Reviewing a minibinder for an RlpA-like protein domain

The binder covers a mostly looped surface of the RlpA-like double-psi beta-barrel domain-containing protein from Tieghemiomyces parasiticus. That surface offers an extended stretch of backbone with hydrophobic side chains, a proline-rich segment and a cluster of aspartates.

Target sequence: MTSILTPPIVAATKTVPAFRQEDHVMVGSCNIRCEPGSLWISLGSAEMQNPPNPNSNPKCGKLATVTFDGGPPLNLTITDTCDDCGHNGYAVAVSGAAAKALGPKFMALDRPDITYSINS

Starting binder: ISEEDLKGLKVKLVIIRPDGSVEVERKIFESLEELEKFANAKLKKLPPGNKLKVNVELKNGMRMSQLRAGESGQAFDFEPPLKLLKENQ

Structure prediction before any mutation:
């Protein structure tokens, strides 16, 4: 067997459209300051499932692992909610730096599909 | 952040219904006070189970957002995220 340990199965993977955001100083629904050049992701409202105080969302500050086109995984910090990204509330937005790290093929496409899972 | 950066706020207000559907309104506000009055008035009229997300882009391109449920009792107050935007200025 290639592995006898199963990874945490609670972290389901999804393939969804991803928007690129310009890099600005921002504070999103997690109340975390994001610097230009940092690696962050804004998850859809259906994935985030924000409590009444979104700053208390346990996903805030956690990592989402993203892959594009079979490429190497990229870890992005969950900092915001994209309430109108579509795809039944699962489409995401990634920081400009994250988009560049996903590579030139990602950068050449308008709303490319990515695959993500949420880490602990 | 200057006073000029806080005028001409580009705001996207998103009502999120319990079934996940959304209703989007885009407005320009000339101050945070104007925005907070409008957003809090909308929050008070929000049907049970609905949430309101307010996304703000300042004139200088910086962004902040807050999400509130009407039944939570929490009003919109952009001073805390504004303070975070001002850090390391």

At the start, the binder's fourth strand pairs with the backbone of target Val25 and Val27, and its second helix rests against the same stretch. Binder Lys12 and Lys53 form salt bridges with the target's aspartates. All structures and outcomes here are computed, with a prediction rather than an experiment deciding each comparison. Each design is compared with the reference, the best design so far, and mutations are always in the binder.

The first design, with valine in place of Arg63 and arginine in place of Pro81, is expected to be a weaker binder. Arg63 had hydrogen-bonded to target Gln21 and paired with the target backbone, while Pro81 lay against target Val27. The variant has no reliable pose, and either mutation could be responsible.

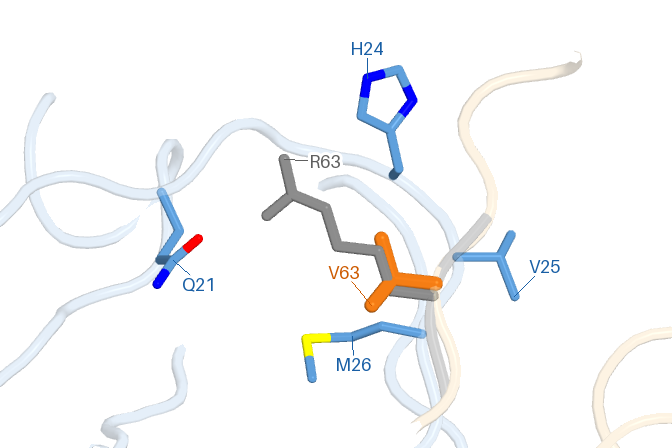
Valine in place of Arg63 near target Gln21, His24, Val25 and Met26, with the old side chain gray, the new one orange and target residues blue. Dashes in these pictures mark polar contacts in a single prediction; the text counts only contacts that most of the models share.

Proline in place of Val22, phenylalanine in place of Met64 and lysine in place of Leu84 leave predicted binding about the same. Pro22 and Phe64 turn glancing contacts into packing against target Asp84 and Val27, respectively. Lys84 keeps leucine's contacts with target Val27 and Asn31 and its backbone hydrogen bond to Arg33, perhaps because lysine's long hydrocarbon stem can stand in for leucine.

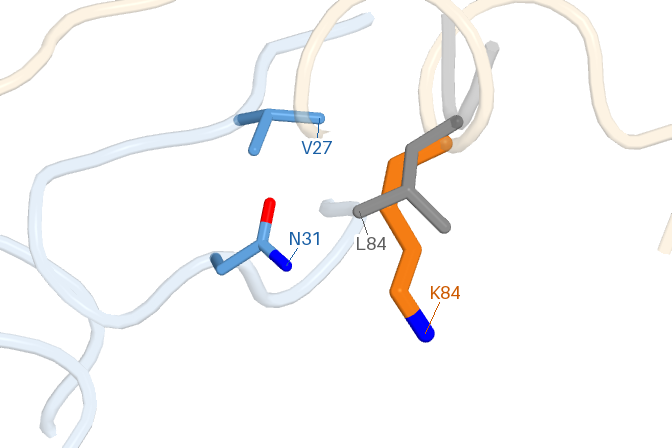
Lysine in place of Leu84 beside target Val27 and Asn31.

Isoleucine in place of Val22 also makes little difference to predicted binding. Valine grazed target Asp83, whereas isoleucine rests on Asp84, and binder Asn88 gains a hydrogen bond to target Glu35. Extra hydrocarbon beside a carboxylate seems to offer little.

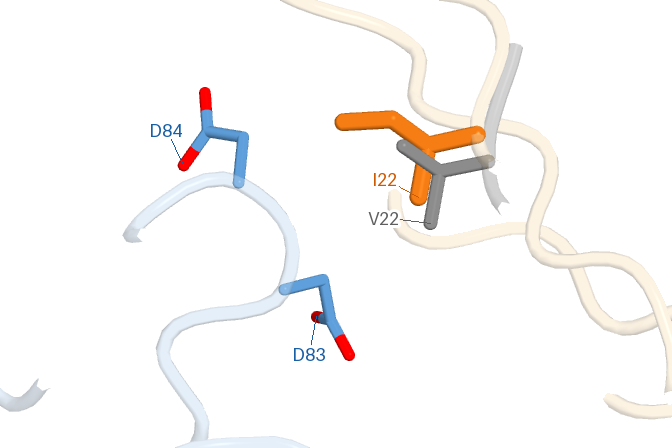
Isoleucine in place of Val22 near target Asp83 and Asp84.

Together, isoleucine in place of Met64 and phenylalanine in place of Leu84 are predicted to diminish binding. No dependable pose emerges. A rigid ring may fit less well between target Val27 and Asn31 than leucine or lysine, though the branched isoleucine, at a position that only skimmed Val27, could also matter.

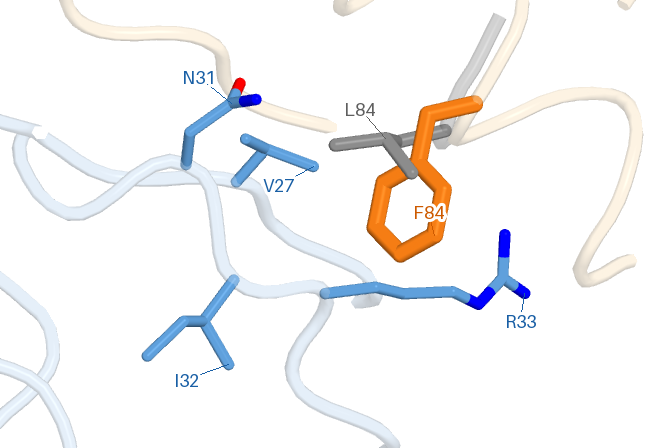
Phenylalanine in place of Leu84, overlaid on the earlier pose, with target Val27, Asn31, Ile32 and Arg33.

With leucine in place of Ala69, arginine in place of Lys86 and lysine in place of Asn88, the design is expected to be a stronger binder, and it becomes the reference. Leu69 reaches target Pro52, where alanine made no lasting contact. Position 86 still only brushes target Arg33, position 88 loses its faint contacts, and binder Ser65 loses a hydrogen bond to target Ser29. Covering the nonpolar proline ring is a plausible source of the gain, but no design isolates it.

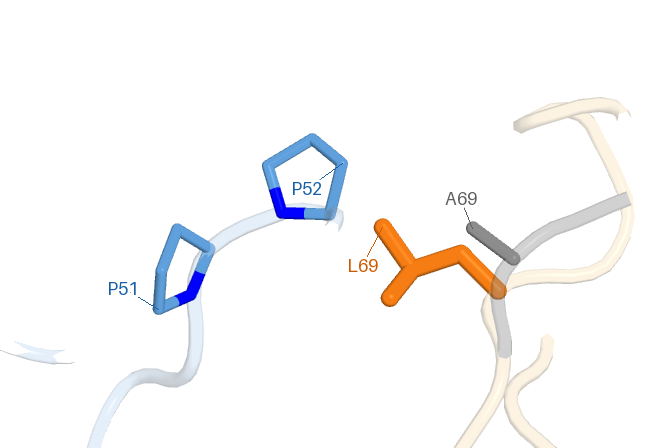
Leucine in place of Ala69 near target Pro51 and Pro52.

Tyrosine in place of Met64 with leucine in place of Arg68 is predicted to diminish binding. Tyr64 settles on target Val27, while position 68 loses its light contact with target Pro54. Despite new hydrogen bonds elsewhere, binder Gly61 loses its bond to target His24 and binder Pro81 leaves Val27, suggesting that the interface shifts unfavorably.

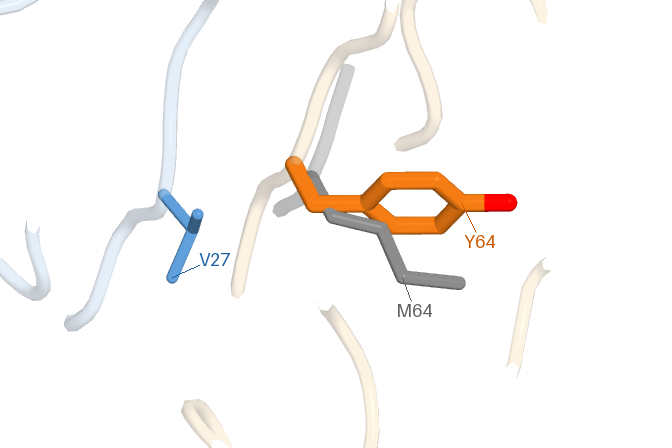
Tyrosine in place of Met64 beside target Val27.

Tyrosine in place of Leu85, on its own, is expected to make a much weaker binder. Leucine sat against target Val25, Met26 and Val27, with its backbone bonded to Arg33. The variant cannot be placed with confidence, which suggests that this hydrophobic site lacks room for a phenol ring.

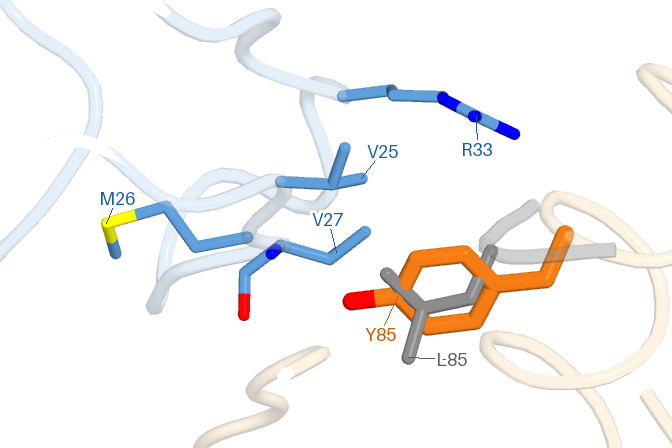
Tyrosine in place of Leu85 near target Val25, Met26, Val27 and Arg33.

A weaker binder is also expected from methionine in place of Arg63, isoleucine in place of Leu67 and phenylalanine in place of Leu85. Methionine cannot reproduce arginine's side-chain hydrogen bond, which in this reference goes to target His24. The other mutations alter residues that lay against target Asn50 and Pro54 and against Val25 through Val27. With no reliable pose, their effects cannot be separated.

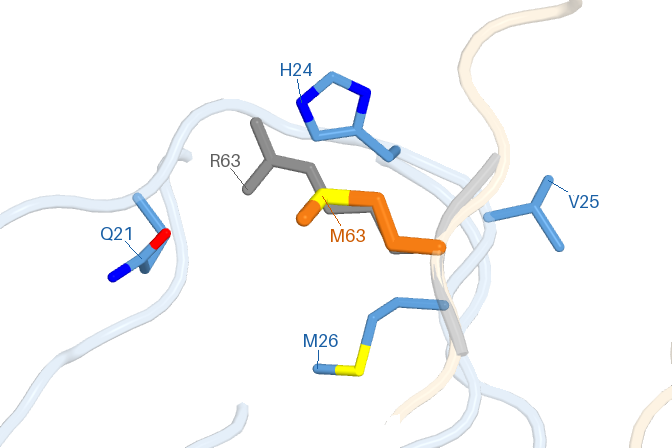
Methionine in place of Arg63 near target Gln21, His24, Val25 and Met26.

Predicted binding is essentially unchanged by lysine in place of Glu87. The backbone hydrogen bond to target Arg33 gives way to a marginal contact, so neither that bond nor the negative charge appears essential.

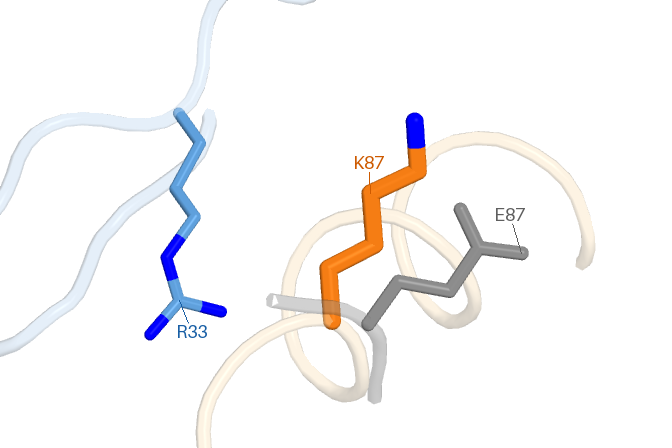
Lysine in place of Glu87 near target Arg33.

Phenylalanine in place of Arg68 plus isoleucine in place of Leu69 is predicted to diminish binding sharply. Arg68 hardly met target Pro54, while Leu69 covered Pro52, and the variant has no trustworthy pose. Both designs that make position 68 hydrophobic fare worse, but each carries another mutation, and arginine's slight contact does not explain the loss.

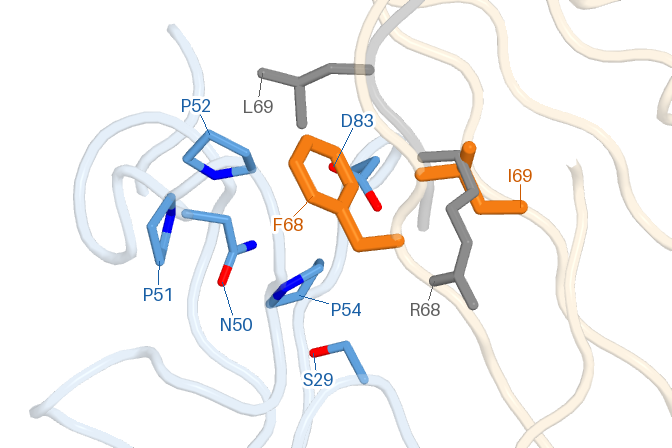
Phenylalanine in place of Arg68 and isoleucine in place of Leu69, overlaid on the earlier pose, near target Asn50, Pro51, Pro52 and Pro54.

The design with arginine in place of Lys53, serine in place of Leu85 and methionine in place of Arg86 is expected to be a far weaker binder. Its pose is uncertain. Lys53 had bridged target Asp80 and Asp83 and bonded to the Thr81 backbone, an arrangement that bulkier arginine may not match. Serine also removes most of Leu85's hydrophobic surface, whereas Arg86 had little contact to lose.

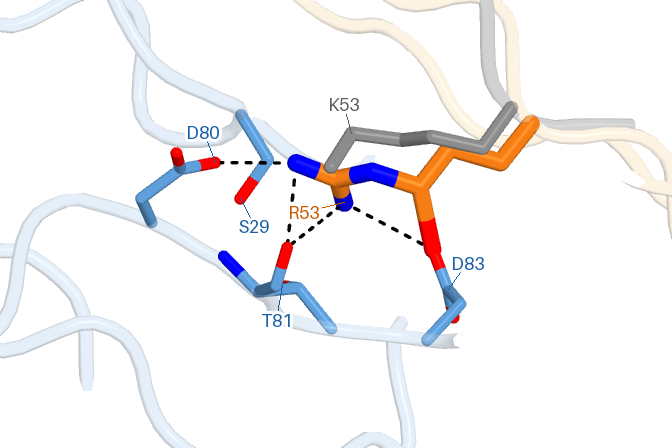
Arginine in place of Lys53 near target Ser29, Asp80, Thr81 and Asp83.

Phenylalanine in place of Leu85, now alone, is predicted to diminish binding. Again no convincing pose replaces leucine's fit against target Val25 through Val27. Tyrosine's hydroxyl is therefore unlikely to be the whole problem, and the ring itself seems unsuitable.

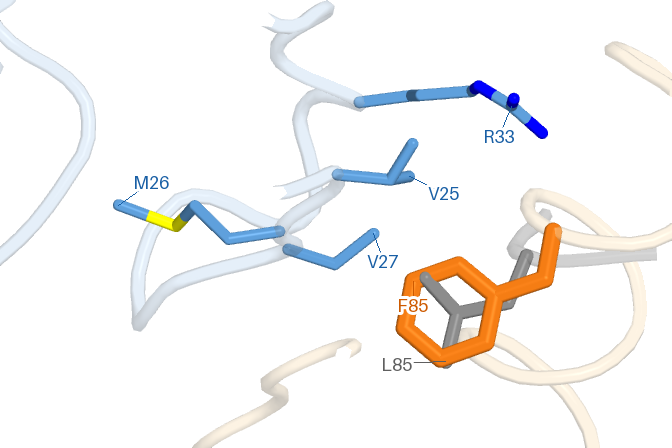
Phenylalanine in place of Leu85 near target Val25, Met26, Val27 and Arg33.

Leucine in place of Gln74 is predicted to boost binding, and this design becomes the reference. Glutamine only skirted target Pro52 and Asn53, whereas leucine packs against Asn53, although binder Leu69 slips off Pro52. This single mutation suggests that a nonpolar side chain covers this part of the target better than a flexible amide does.

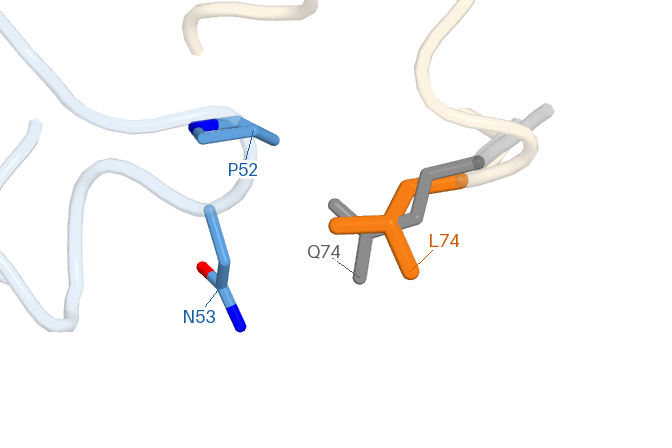
Leucine in place of Gln74 beside target Pro52 and Asn53.

A much weaker binder is expected with tyrosine in place of Ser72, isoleucine in place of Pro81 and tryptophan in place of Leu85. All three enlarge residues that already touched the target, at Pro52, Val27 and Val25 through Val27 respectively, and no reliable pose results. Crowding by tryptophan would fit the other aromatic results at position 85, but is not isolated here.

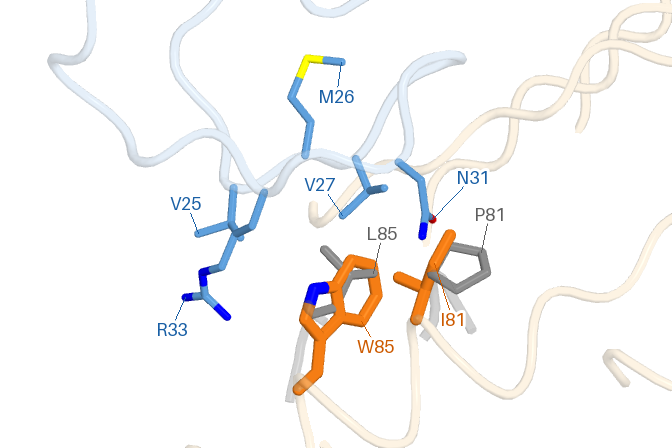
Tryptophan in place of Leu85 and isoleucine in place of Pro81, overlaid on the earlier pose, with target Val25, Met26, Val27, Asn31 and Arg33.

Glutamine in place of Lys51 and glutamine in place of Glu87 are predicted to boost binding greatly, giving a new reference. Lys51 had no stable contact in the previous reference, and Gln51 just reaches target Ser45 and Asn50. Gln87 gives up the backbone bond to target Arg33. These small changes do not explain the gain, which may come from better seating nearby: binder Lys12 adds a salt bridge to target Asp83, binder Val14 packs against that aspartate, and binder Ile16 meets target Ser45.

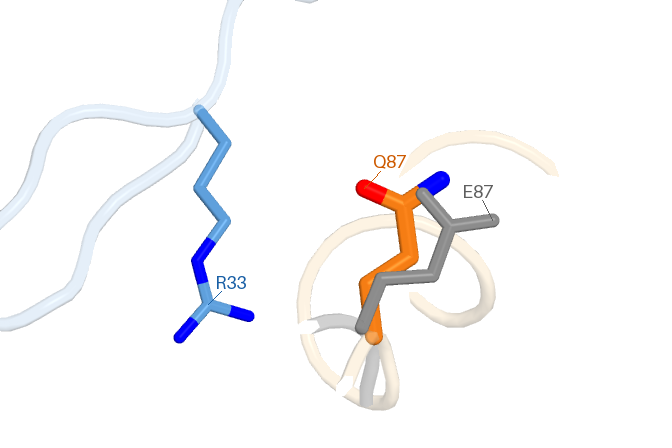
Glutamine in place of Glu87 near target Arg33.

Proline in place of Arg63, isoleucine in place of Leu67 and alanine in place of Pro81 are predicted to diminish binding severely. Position 63 loses its salt bridge to target Glu22, its hydrogen bond to His24 and its backbone pairing with Val25, consistent with proline's lack of both charge and an amide hydrogen. Binder Gly61 also lets go of His24. Ile67 trades target Asn50 and Thr81 for Ser29, while Ala81 stays on Val27. Disrupted strand pairing is a likely contributor.

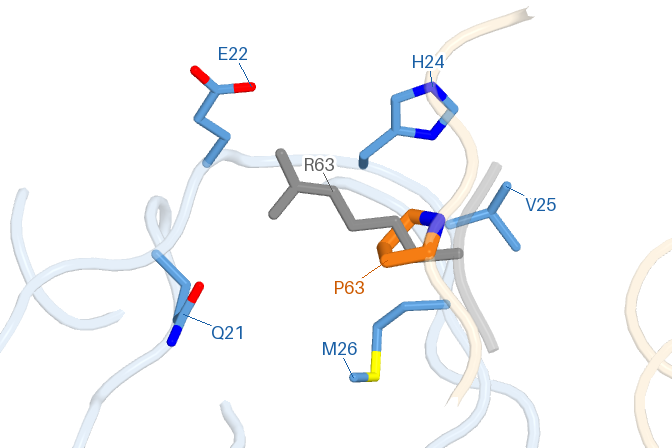
Proline in place of Arg63 near target Gln21, Glu22, His24, Val25 and Met26.

The best design overall carries Gln51, Leu69, Leu74, Arg86, Gln87 and Lys88. It is expected to be a much stronger binder than the start, and its modelled interface is confident, with Leu69 back on target Pro52.

Final binder: ISEEDLKGLKVKLVIIRPDGSVEVERKIFESLEELEKFANAKLKKLPPGNQLKVNVELKNGMRMSQLRLGESGLAFDFEPPLKLLRQKQ

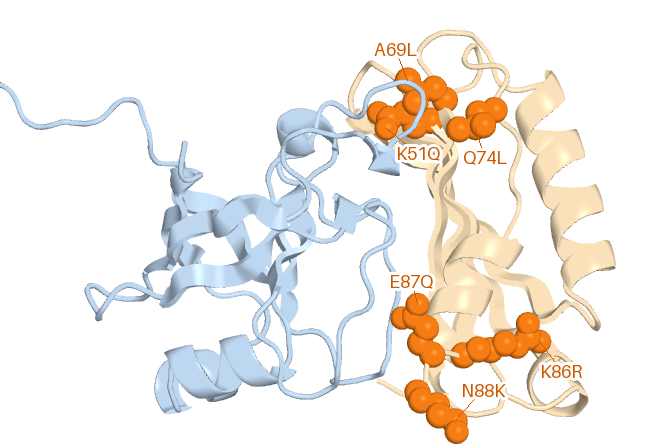
The whole final complex, with the target pale blue, the binder pale orange and side chains that differ from the start as orange spheres.

The predictions favor a binder strand that pairs with target His24 through Val27, using the backbone of Gly61, Arg63 and Ser65, with arginine's side chain reaching target Glu22 and His24. They favor leucine at binder position 85 against target Val25 through Val27, and lysines at 12 and 53 facing the aspartate cluster. Along target Asn50 through Pro54, they favor aliphatic cover from binder Leu67, Leu69 and Leu74, with the clearest evidence at 74. Glutamines at 51 and 87 are favored as a pair, and position 22 tolerates modest changes. Aromatic rings at 85 are the clearest thing to avoid. Replacing binder Lys53, Arg63, Leu67, Arg68 or Pro81 also looks risky, though each was changed only alongside other mutations.